# Sequence changes in a minibinder against a beta-hydroxyacyl-ACP dehydratase

Our target is a beta-hydroxyacyl-ACP dehydratase from Thermodesulfobacteriota.

Target sequence: MLQMNMDETWHNISHESDTSRDEALAKACAETGSPWFSGHFPNDPILPGIAILSMVTGVIKHHESENGNKVRISAIKRVRFRLPVKPDDMLTISVYLPPQGDGRSYHFKVTLHDQTACTGIVSFELLP

Starting binder: MESDLELGRRLAREEPRQYEVIRRAIRRILGPNVRITDRLIGRYHRAFWRGRKGPEITFELFEDPNPEPAMPNSLAVRVRVRPLPPRR

Predicted complex (target, then binder):
């Protein structure tokens, strides 16, 4: 039976501290044995796309909390997966708020070995 | 072709680990008020589960037009899938 409460250690995120208010950078990795790979796939472990989205939204929530904000994700848009991600692959996650936007939509880019693995947009709402 | 609902129901019966992984991921991403149905699980599986090159995907939260009494403030999810544009 899948153990879904491993203290939420399905992946690790290391947040970079010298970013700006409008952008953030982090490293993330789902290690061999992570619940993300349970049944995905026998003899061919590939990180599910929704795991990548969990990592990206985690980066955004953490960055907003450092800015003093609590947020709720309201949309995830234009998500494109370009490369498969394997156990122990080190991902770089970059998020930013475009200067011409509404200040509530992060664009994100996930890279693996300097190649784009996933891109998209995450919209959020501020919570009181 | 198998509908999203049929796929979600089949996953619940035949691949309960995959079903539960997807369900928990949706909950973690979108929060406690999202209604997660077999149809949504099937849709997410078709769109995101493989984790490799595929169509462009958008999902948005909106107020559930028919909330269940146990979740009066629930949110529904709309998912759109578009073919990838050609690369340059």
């Amino acid at each position: 039976m899948l153990q879904m409460n491993m203290d939420e250690t399905w992946h690790n995120i290391s947040h970079e501290s010298d970013t700006s208010r409008d952008e953030a950078l982090a490293k993330a990795c789902a290690e061999t044995g992570s619940p993300w790979f349970s049944g995905h796939f026998p003899n061919d472990p590939i990180l599910p796309g929704i795991a990548i989205l969990s990592m990206v939204t985690g980066v955004i929530k953490h960055h907003e909390s450092e800015n003093g904000n609590k947020v709720r994700i309201s949309a995830i848009k234009r998500v494109r997966f370009r490369l498969p991600v394997k156990p122990d692959d080190m991902l770089t996650i970059s998020v930013y708020l475009p200067p011409q936007g509404d200040g509530r939509s992060y664009h994100f880019k996930v890279t693996l070995h300097d190649q784009t693995a996933c891109t998209g947009i995450v919209s959020f709402e501020l919570l009181p | 072709m198998e509908s999203d609902l049929e796929l979600g129901r089949r996953l619940a019966r035949e691949e309960p680990r995959q079903y539960e992984v997807i369900r928990r991921a949706i909950r973690r991403i979108l929060g406690p008020n999202v209604r997660i149905t077999d149809r949504l699980i099937g849709r997410y599986h078709r769109a995101f589960w493989r984790g490799r090159k595929g169509p462009e995907i958008t999902f948005e939260l909106f107020e559930d037009p028919n909330p269940e009494p146990a979740m009066p403030n629930s949110l529904a999810v709309r998912v759109r899938v578009r073919p990838l544009p050609p690369r340059r």

Every structure we discuss, and the effect of every change, is computed rather than measured.

## R28Y/L84I

We begin with R28Y/L84I, and the prediction is that it is probably neutral. In the binder's second helix, Tyr28 keeps the backbone hydrogen bond that Arg28 makes to target Lys61 and adds contacts with target Asn5, Met6 and Ser54. In a binder loop, Ile84 rests on target Arg80 just as leucine does. Elsewhere, binder Phe48 gains a backbone hydrogen bond to target Ile50, while binder Trp49 leaves target Phe41. The added contacts bring no net benefit, so the starting design remains our reference, the best design so far.

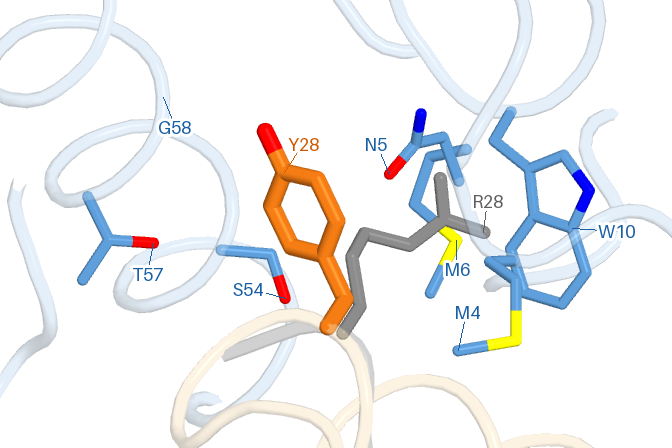
R28Y near target Asn5, Met6 and Ser54, with the old side chain in gray, the new one in orange and target residues in blue. These views use one predicted model apiece and draw its polar contacts as dashes; a bond that most other predictions lack is treated as absent in the text.

## Q18L/Y44R

Against the reference, Q18L/Y44R is predicted to give a poorer binder. Gln18, in the binder's second helix, hydrogen-bonds to the backbone of target Gly39, and Tyr44, in its third helix, lies against target Ile50. The variant cannot be placed reliably on the target, so we can only reason from chemistry. A leucine side chain cannot make that hydrogen bond, and arginine would bring charge to a hydrophobic contact. Either could be responsible, and we keep neither.

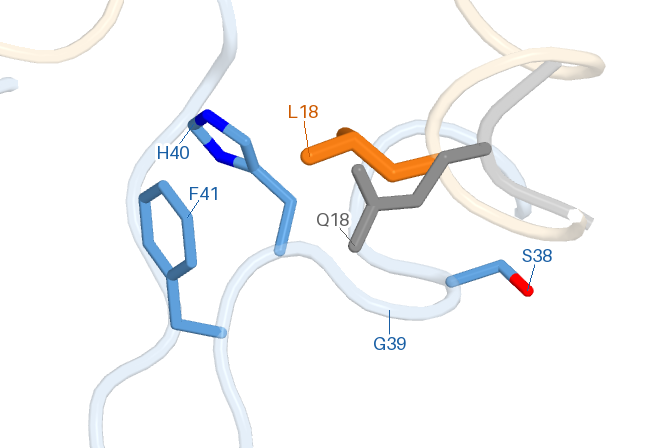
Q18L beside target Ser38, Gly39, His40 and Phe41.

## V21L/W49F

Next to the reference, the V21L/W49F variant is expected to bind about equally well. Binder Val21 touches target Trp10 and Trp36, and the longer leucine also reaches target Pro35. In the loop after the binder's third helix, Phe49 keeps tryptophan's contacts with target His40 and Phe41 and adds Pro48. Both sites seem to tolerate a similar hydrophobic residue, and the reference stands.

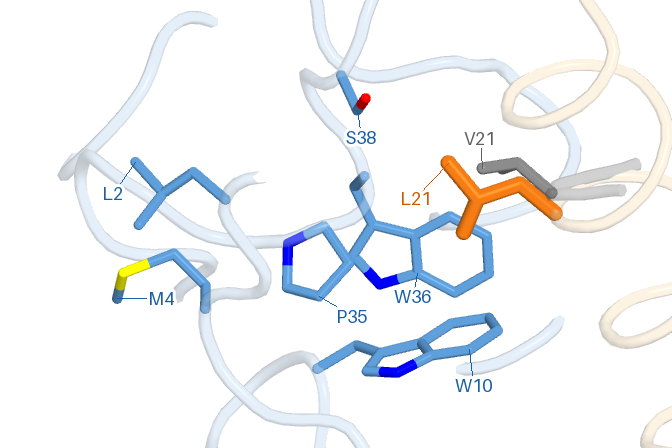
V21L among target Trp10, Pro35 and Trp36.

## K53E

The binder with K53E is a stronger predicted hit than the reference. Lys53, in that same binder loop, makes a backbone hydrogen bond with target Phe81. Glutamate instead forms a salt bridge with target Arg80, which also picks up a hydrogen bond to the backbone of binder Gly54. The likely benefit is a negative charge replacing a positive one beside a basic stretch of the target. We carry K53E forward.

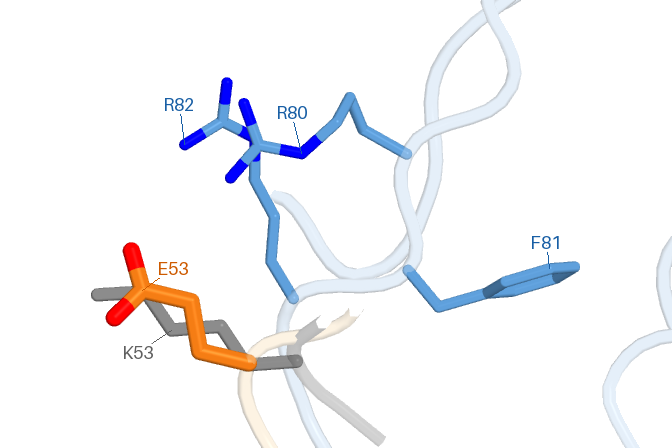
K53E next to target Arg80, Phe81 and Arg82.

## G51P/F59I

In this model, G51P/F59I appears to make the design far better at binding. Binder Gly51 has no lasting contact, whereas proline nestles against target Ile46, Pro48, Gly49 and Phe81. On the binder's first strand, Ile59 preserves phenylalanine's backbone pairing and packing with target Ile76.

The surrounding contacts shift too. Binder Arg50 now touches target Phe41 and forms a salt bridge with target Asp44, and binder Phe48 gains a backbone hydrogen bond with target Gly49. Meanwhile, binder Glu53 loses its salt bridge and Gly54 its hydrogen bonds. Proline plausibly fills a hydrophobic patch and stiffens the loop, but we cannot separate its effect from that of Ile59. Both join the reference.

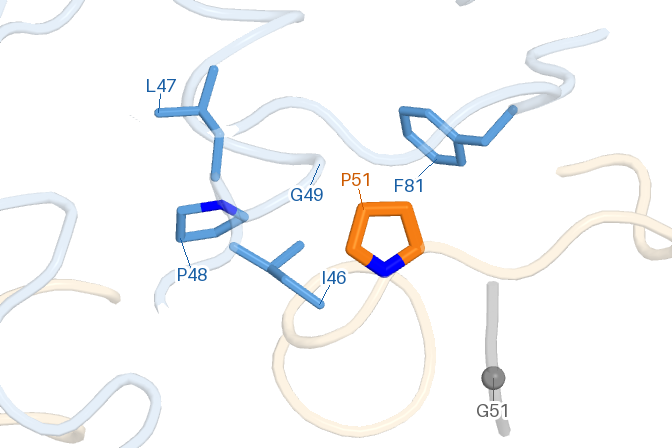
G51P with target Ile46, Pro48, Gly49 and Phe81, the old binder superimposed on the new pose.

## R17Y

For R17Y, the prediction reads as probably a neutral change. Binder Arg17, in the second helix, only grazes target Met4 and Ser38, while tyrosine settles against target Pro35 and Ser38. Binder Arg28 gains a salt bridge with target Asp7, but binder Gln18 and Arg24 lose their contacts with target Gly39 and Trp10, respectively. The gains and losses may cancel, and we stay with arginine.

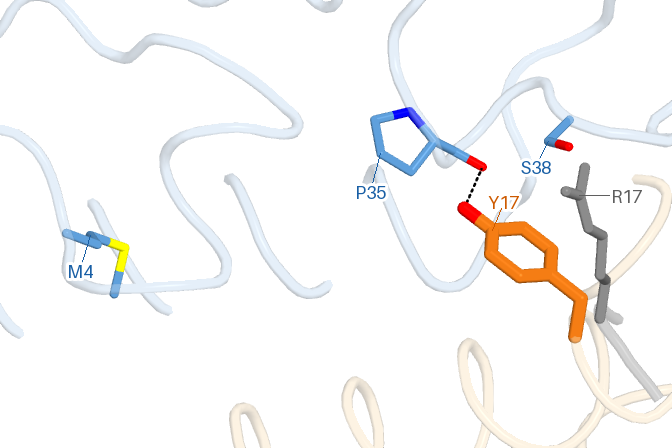
R17Y near target Met4, Pro35 and Ser38.

## R50H/E53K

Against the reference, R50H/E53K is predicted to leave binding essentially unchanged. Binder His50 still touches target Phe41 but lacks arginine's salt bridge to target Asp44. At binder position 53, glutamate and lysine alike only brush target Phe81 and Arg82. Notice that this undoes an earlier favorable change at no evident cost, perhaps because the Glu53 salt bridge is already gone. We keep the reference.

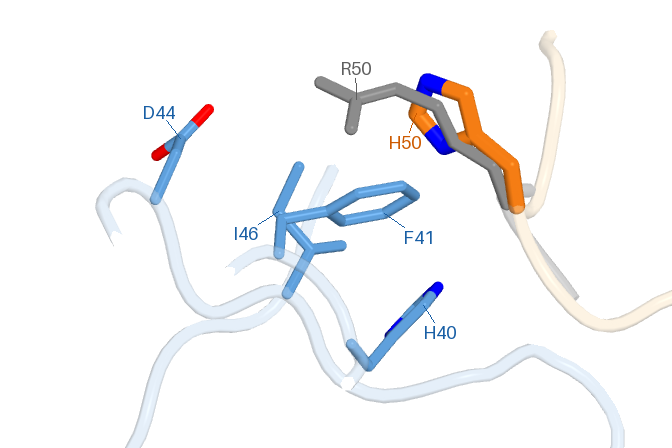
R50H alongside target Phe41 and Asp44.

## E56Y

Next to the reference, the E56Y variant is predicted to bind far worse. Glu56, on the binder's first strand, lies against target Arg78 and Arg80 and forms a salt bridge with Arg78. Tyrosine touches both arginines but offers them no charge. Binder Arg50 also loses its salt bridge, and new hydrogen bonds from binder Arg17 and Glu53 do not make up the difference. This single change suggests that the site needs a negative charge as well as contact. Glu56 stays.

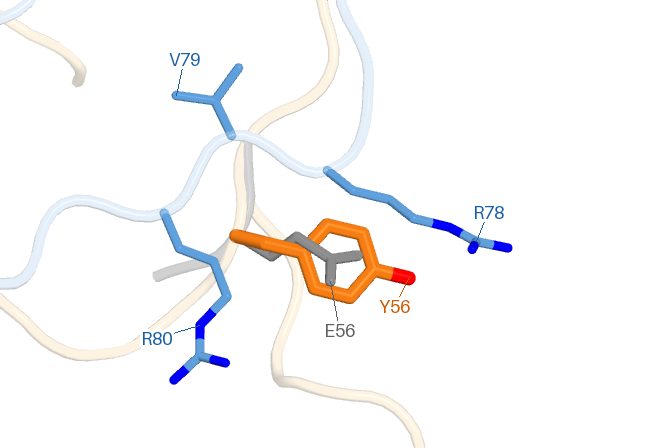
E56Y facing target Arg78, Val79 and Arg80.

## F48L

With F48L, the binder is a stronger computed hit than the reference. Phe48, in the binder's third helix, sits against target Gly49, Ile50, Leu53 and Phe81. Leucine keeps the contacts with those hydrophobic side chains, and its backbone hydrogen-bonds to target Ile50 as well as Gly49. The smaller side chain may let the binder's helix seat better against the start of the target's helix. We adopt F48L.

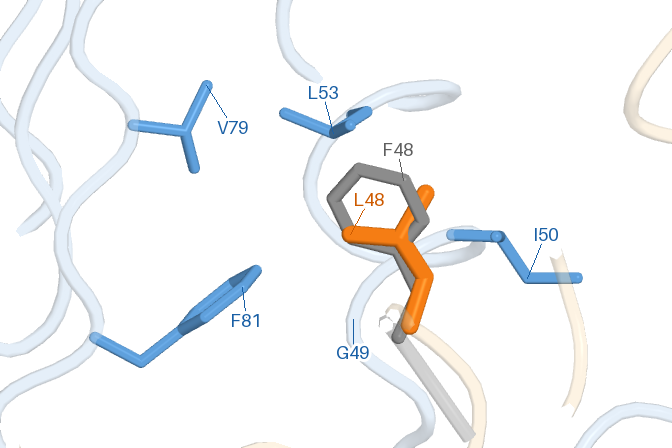
F48L among target Gly49, Ile50, Leu53 and Phe81.

## R87D

In this model, R87D appears to leave the design no better or worse at binding. Arg87, in the binder's tail, sits close to another positive charge, target Arg82. Aspartate removes that pairing but finds no stable partner, while binder Glu56 gains a salt bridge with target Arg80. Perhaps the tail is mobile enough that the repulsion costs little. The reference holds.

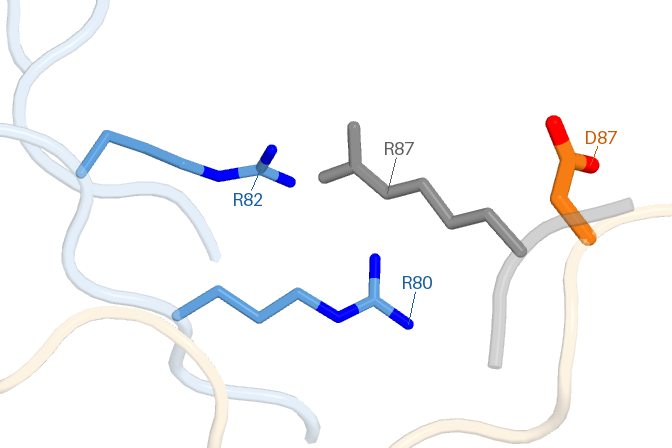
R87D near target Arg80 and Arg82.

## P55I/T58R

P55I/T58R probably gives a better binder, according to the prediction. Both positions lie on the binder's first strand. Ile55, like proline, only skims target Val79 and Arg80. Binder Thr58 touches target Lys77 and hydrogen-bonds to the backbone of target Arg78; arginine keeps the contact, loses the bond and puts a positive charge beside that lysine.

Those local contacts do not explain the gain. Nearby, however, binder Glu53 now meets target Arg82 and binder Glu56 forms a salt bridge with target Arg80, although binder Pro51 slips off target Ile46. Isoleucine generally suits a strand better than proline, which may help align the neighboring residues. Both changes go forward.

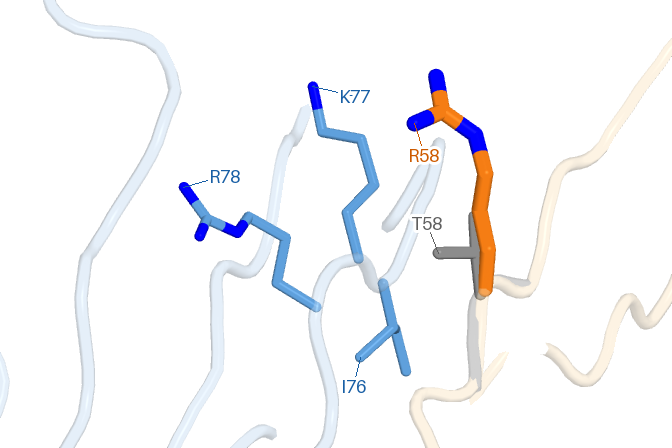
T58R beside target Ile76, Lys77 and Arg78.

## R17E/R50K

Against the reference, R17E/R50K is predicted to leave us with a poorer binder. Binder Arg17 now touches target Leu2 and hydrogen-bonds to target Ser38, whereas glutamate hardly reaches that serine. Binder Arg50 is only loosely near target Asp44 and Ile46, and lysine leans on target Phe41 instead. The losses at position 17 are a plausible cause, though the pair does not isolate them. We drop both.

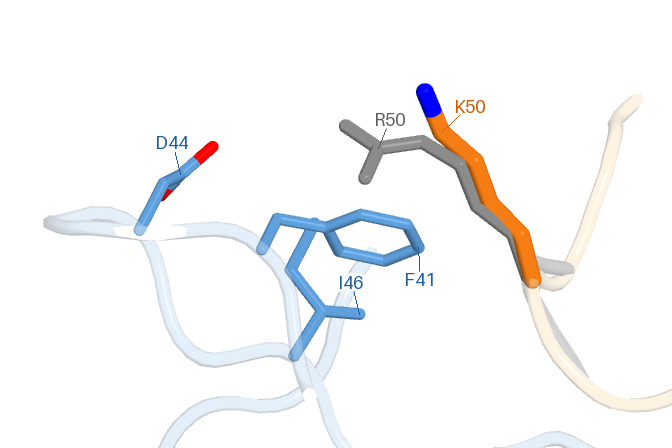
R50K with target Phe41, Asp44 and Ile46.

## Y44M

Compared with the reference, the Y44M variant is expected to bind better. In the binder's third helix, Tyr44 rests on target Ile50, yet methionine makes only glancing contact with it. The contacts therefore do not account for the improvement, although a slimmer, flexible side chain might let its neighbors settle. Met44 enters the reference.

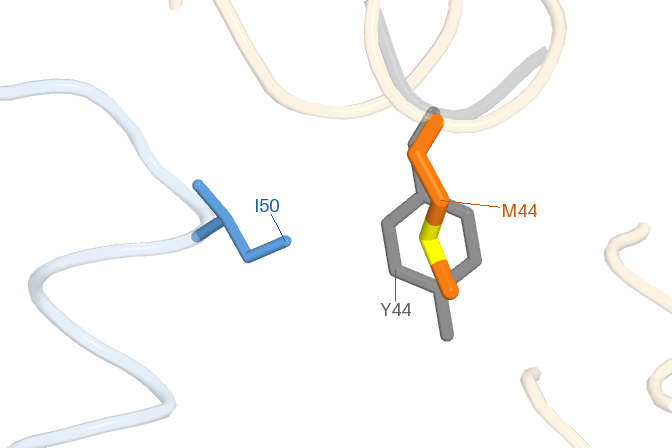
Y44M next to target Ile50.

## R58Q

The binder with R58Q is predicted to be a hit comparable to the reference. Glutamine lies against target Lys77 just as arginine does. The positive charge at binder position 58 thus seems dispensable, which suggests it is not what makes P55I/T58R favorable. We retain Arg58.

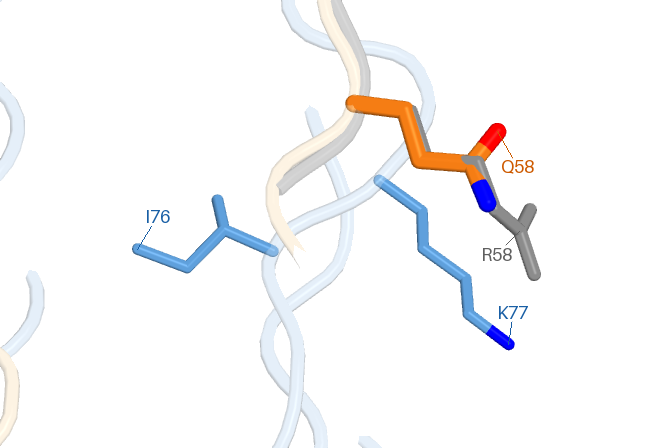
R58Q beside target Ile76 and Lys77.

## R50W/R87Q

In this model, R50W/R87Q appears to make little difference to binding. At binder position 50, tryptophan trades arginine's contact with target Phe41 for one with target Ile46. Binder Gln87 removes the positive charge near target Arg82 and makes no lasting contact of its own. Both loop positions again look tolerant, and the reference is unchanged.

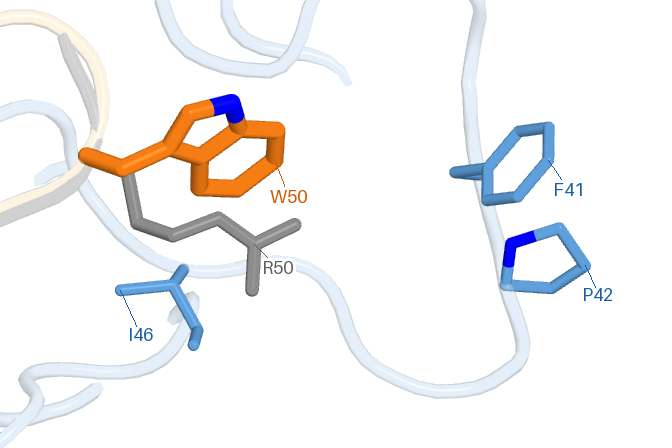
R50W near target Phe41, Pro42 and Ile46.

## R24Y/P51D

For R24Y/P51D, the prediction points to a far worse binder. In the binder's second helix, Tyr24 touches target Trp10 as arginine does. Binder Pro51 fits against target Ile46, Pro48 and Phe81, but aspartate only grazes that area and loses Phe81. Binder Trp49 also comes away from target Ile50. A charge on a hydrophobic patch, together with a looser loop, is the likelier explanation, though Tyr24 may contribute. We keep neither change.

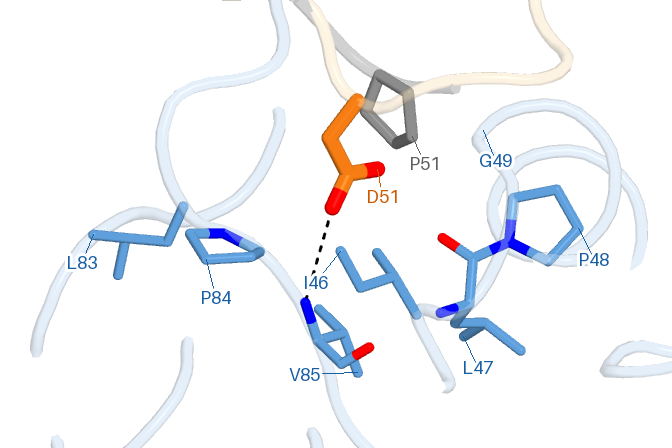
P51D beside target Ile46, Leu47, Pro48, Gly49 and Pro84.

## Y44M/F48L/G51P/K53E/P55I/T58R/F59I

Together, the retained changes give our best design, which is predicted to bind far better than the starting one and has a confidently modelled interface.

Final binder: MESDLELGRRLAREEPRQYEVIRRAIRRILGPNVRITDRLIGRMHRALWRPREGIEIRIELFEDPNPEPAMPNSLAVRVRVRPLPPRR

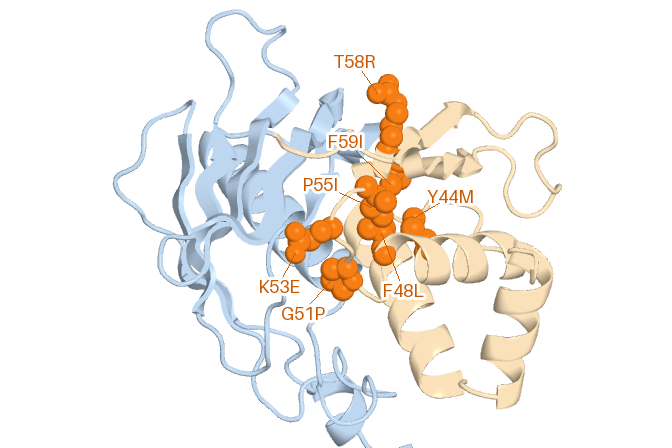
The final complex, with the target in pale blue, the binder in pale orange and side chains that differ from the start as orange spheres.

So what does this target want from a binder? The predictions favor a strand that pairs with its own, here through backbone hydrogen bonds from binder Ile57, Ile59 and Leu61 to the stretch between target Ser74 and Val79. On that strand they favor an acidic side chain at position 56, facing target Arg78 and Arg80.

They also favor compact nonpolar residues on the adjoining hydrophobic surface: binder Leu48 against target Ile50, Leu53 and Phe81, and binder Pro51 against target Ile46, Pro48 and Phe81. Methionine is preferred to tyrosine at binder position 44, for reasons the contacts leave open. The binder's second helix extends the modelled interface, with Val21, Ala25 and Ile29 covering target Trp10, Trp36, Ile50 and Leu53, and with Gln18 hydrogen-bonding to target Gly39.

Binder positions 50, 58 and 87 appear to allow some variety, and glutamate at 53 seems to help when it can reach a target arginine. The predictions argue most strongly against trading the charge at position 56 for an aromatic ring and, from a paired change, against putting aspartate at 51. They also disfavor Q18L/Y44R and R17E/R50K, each of which gives up a hydrogen-bonding partner for the target's Ser38–Gly39 loop.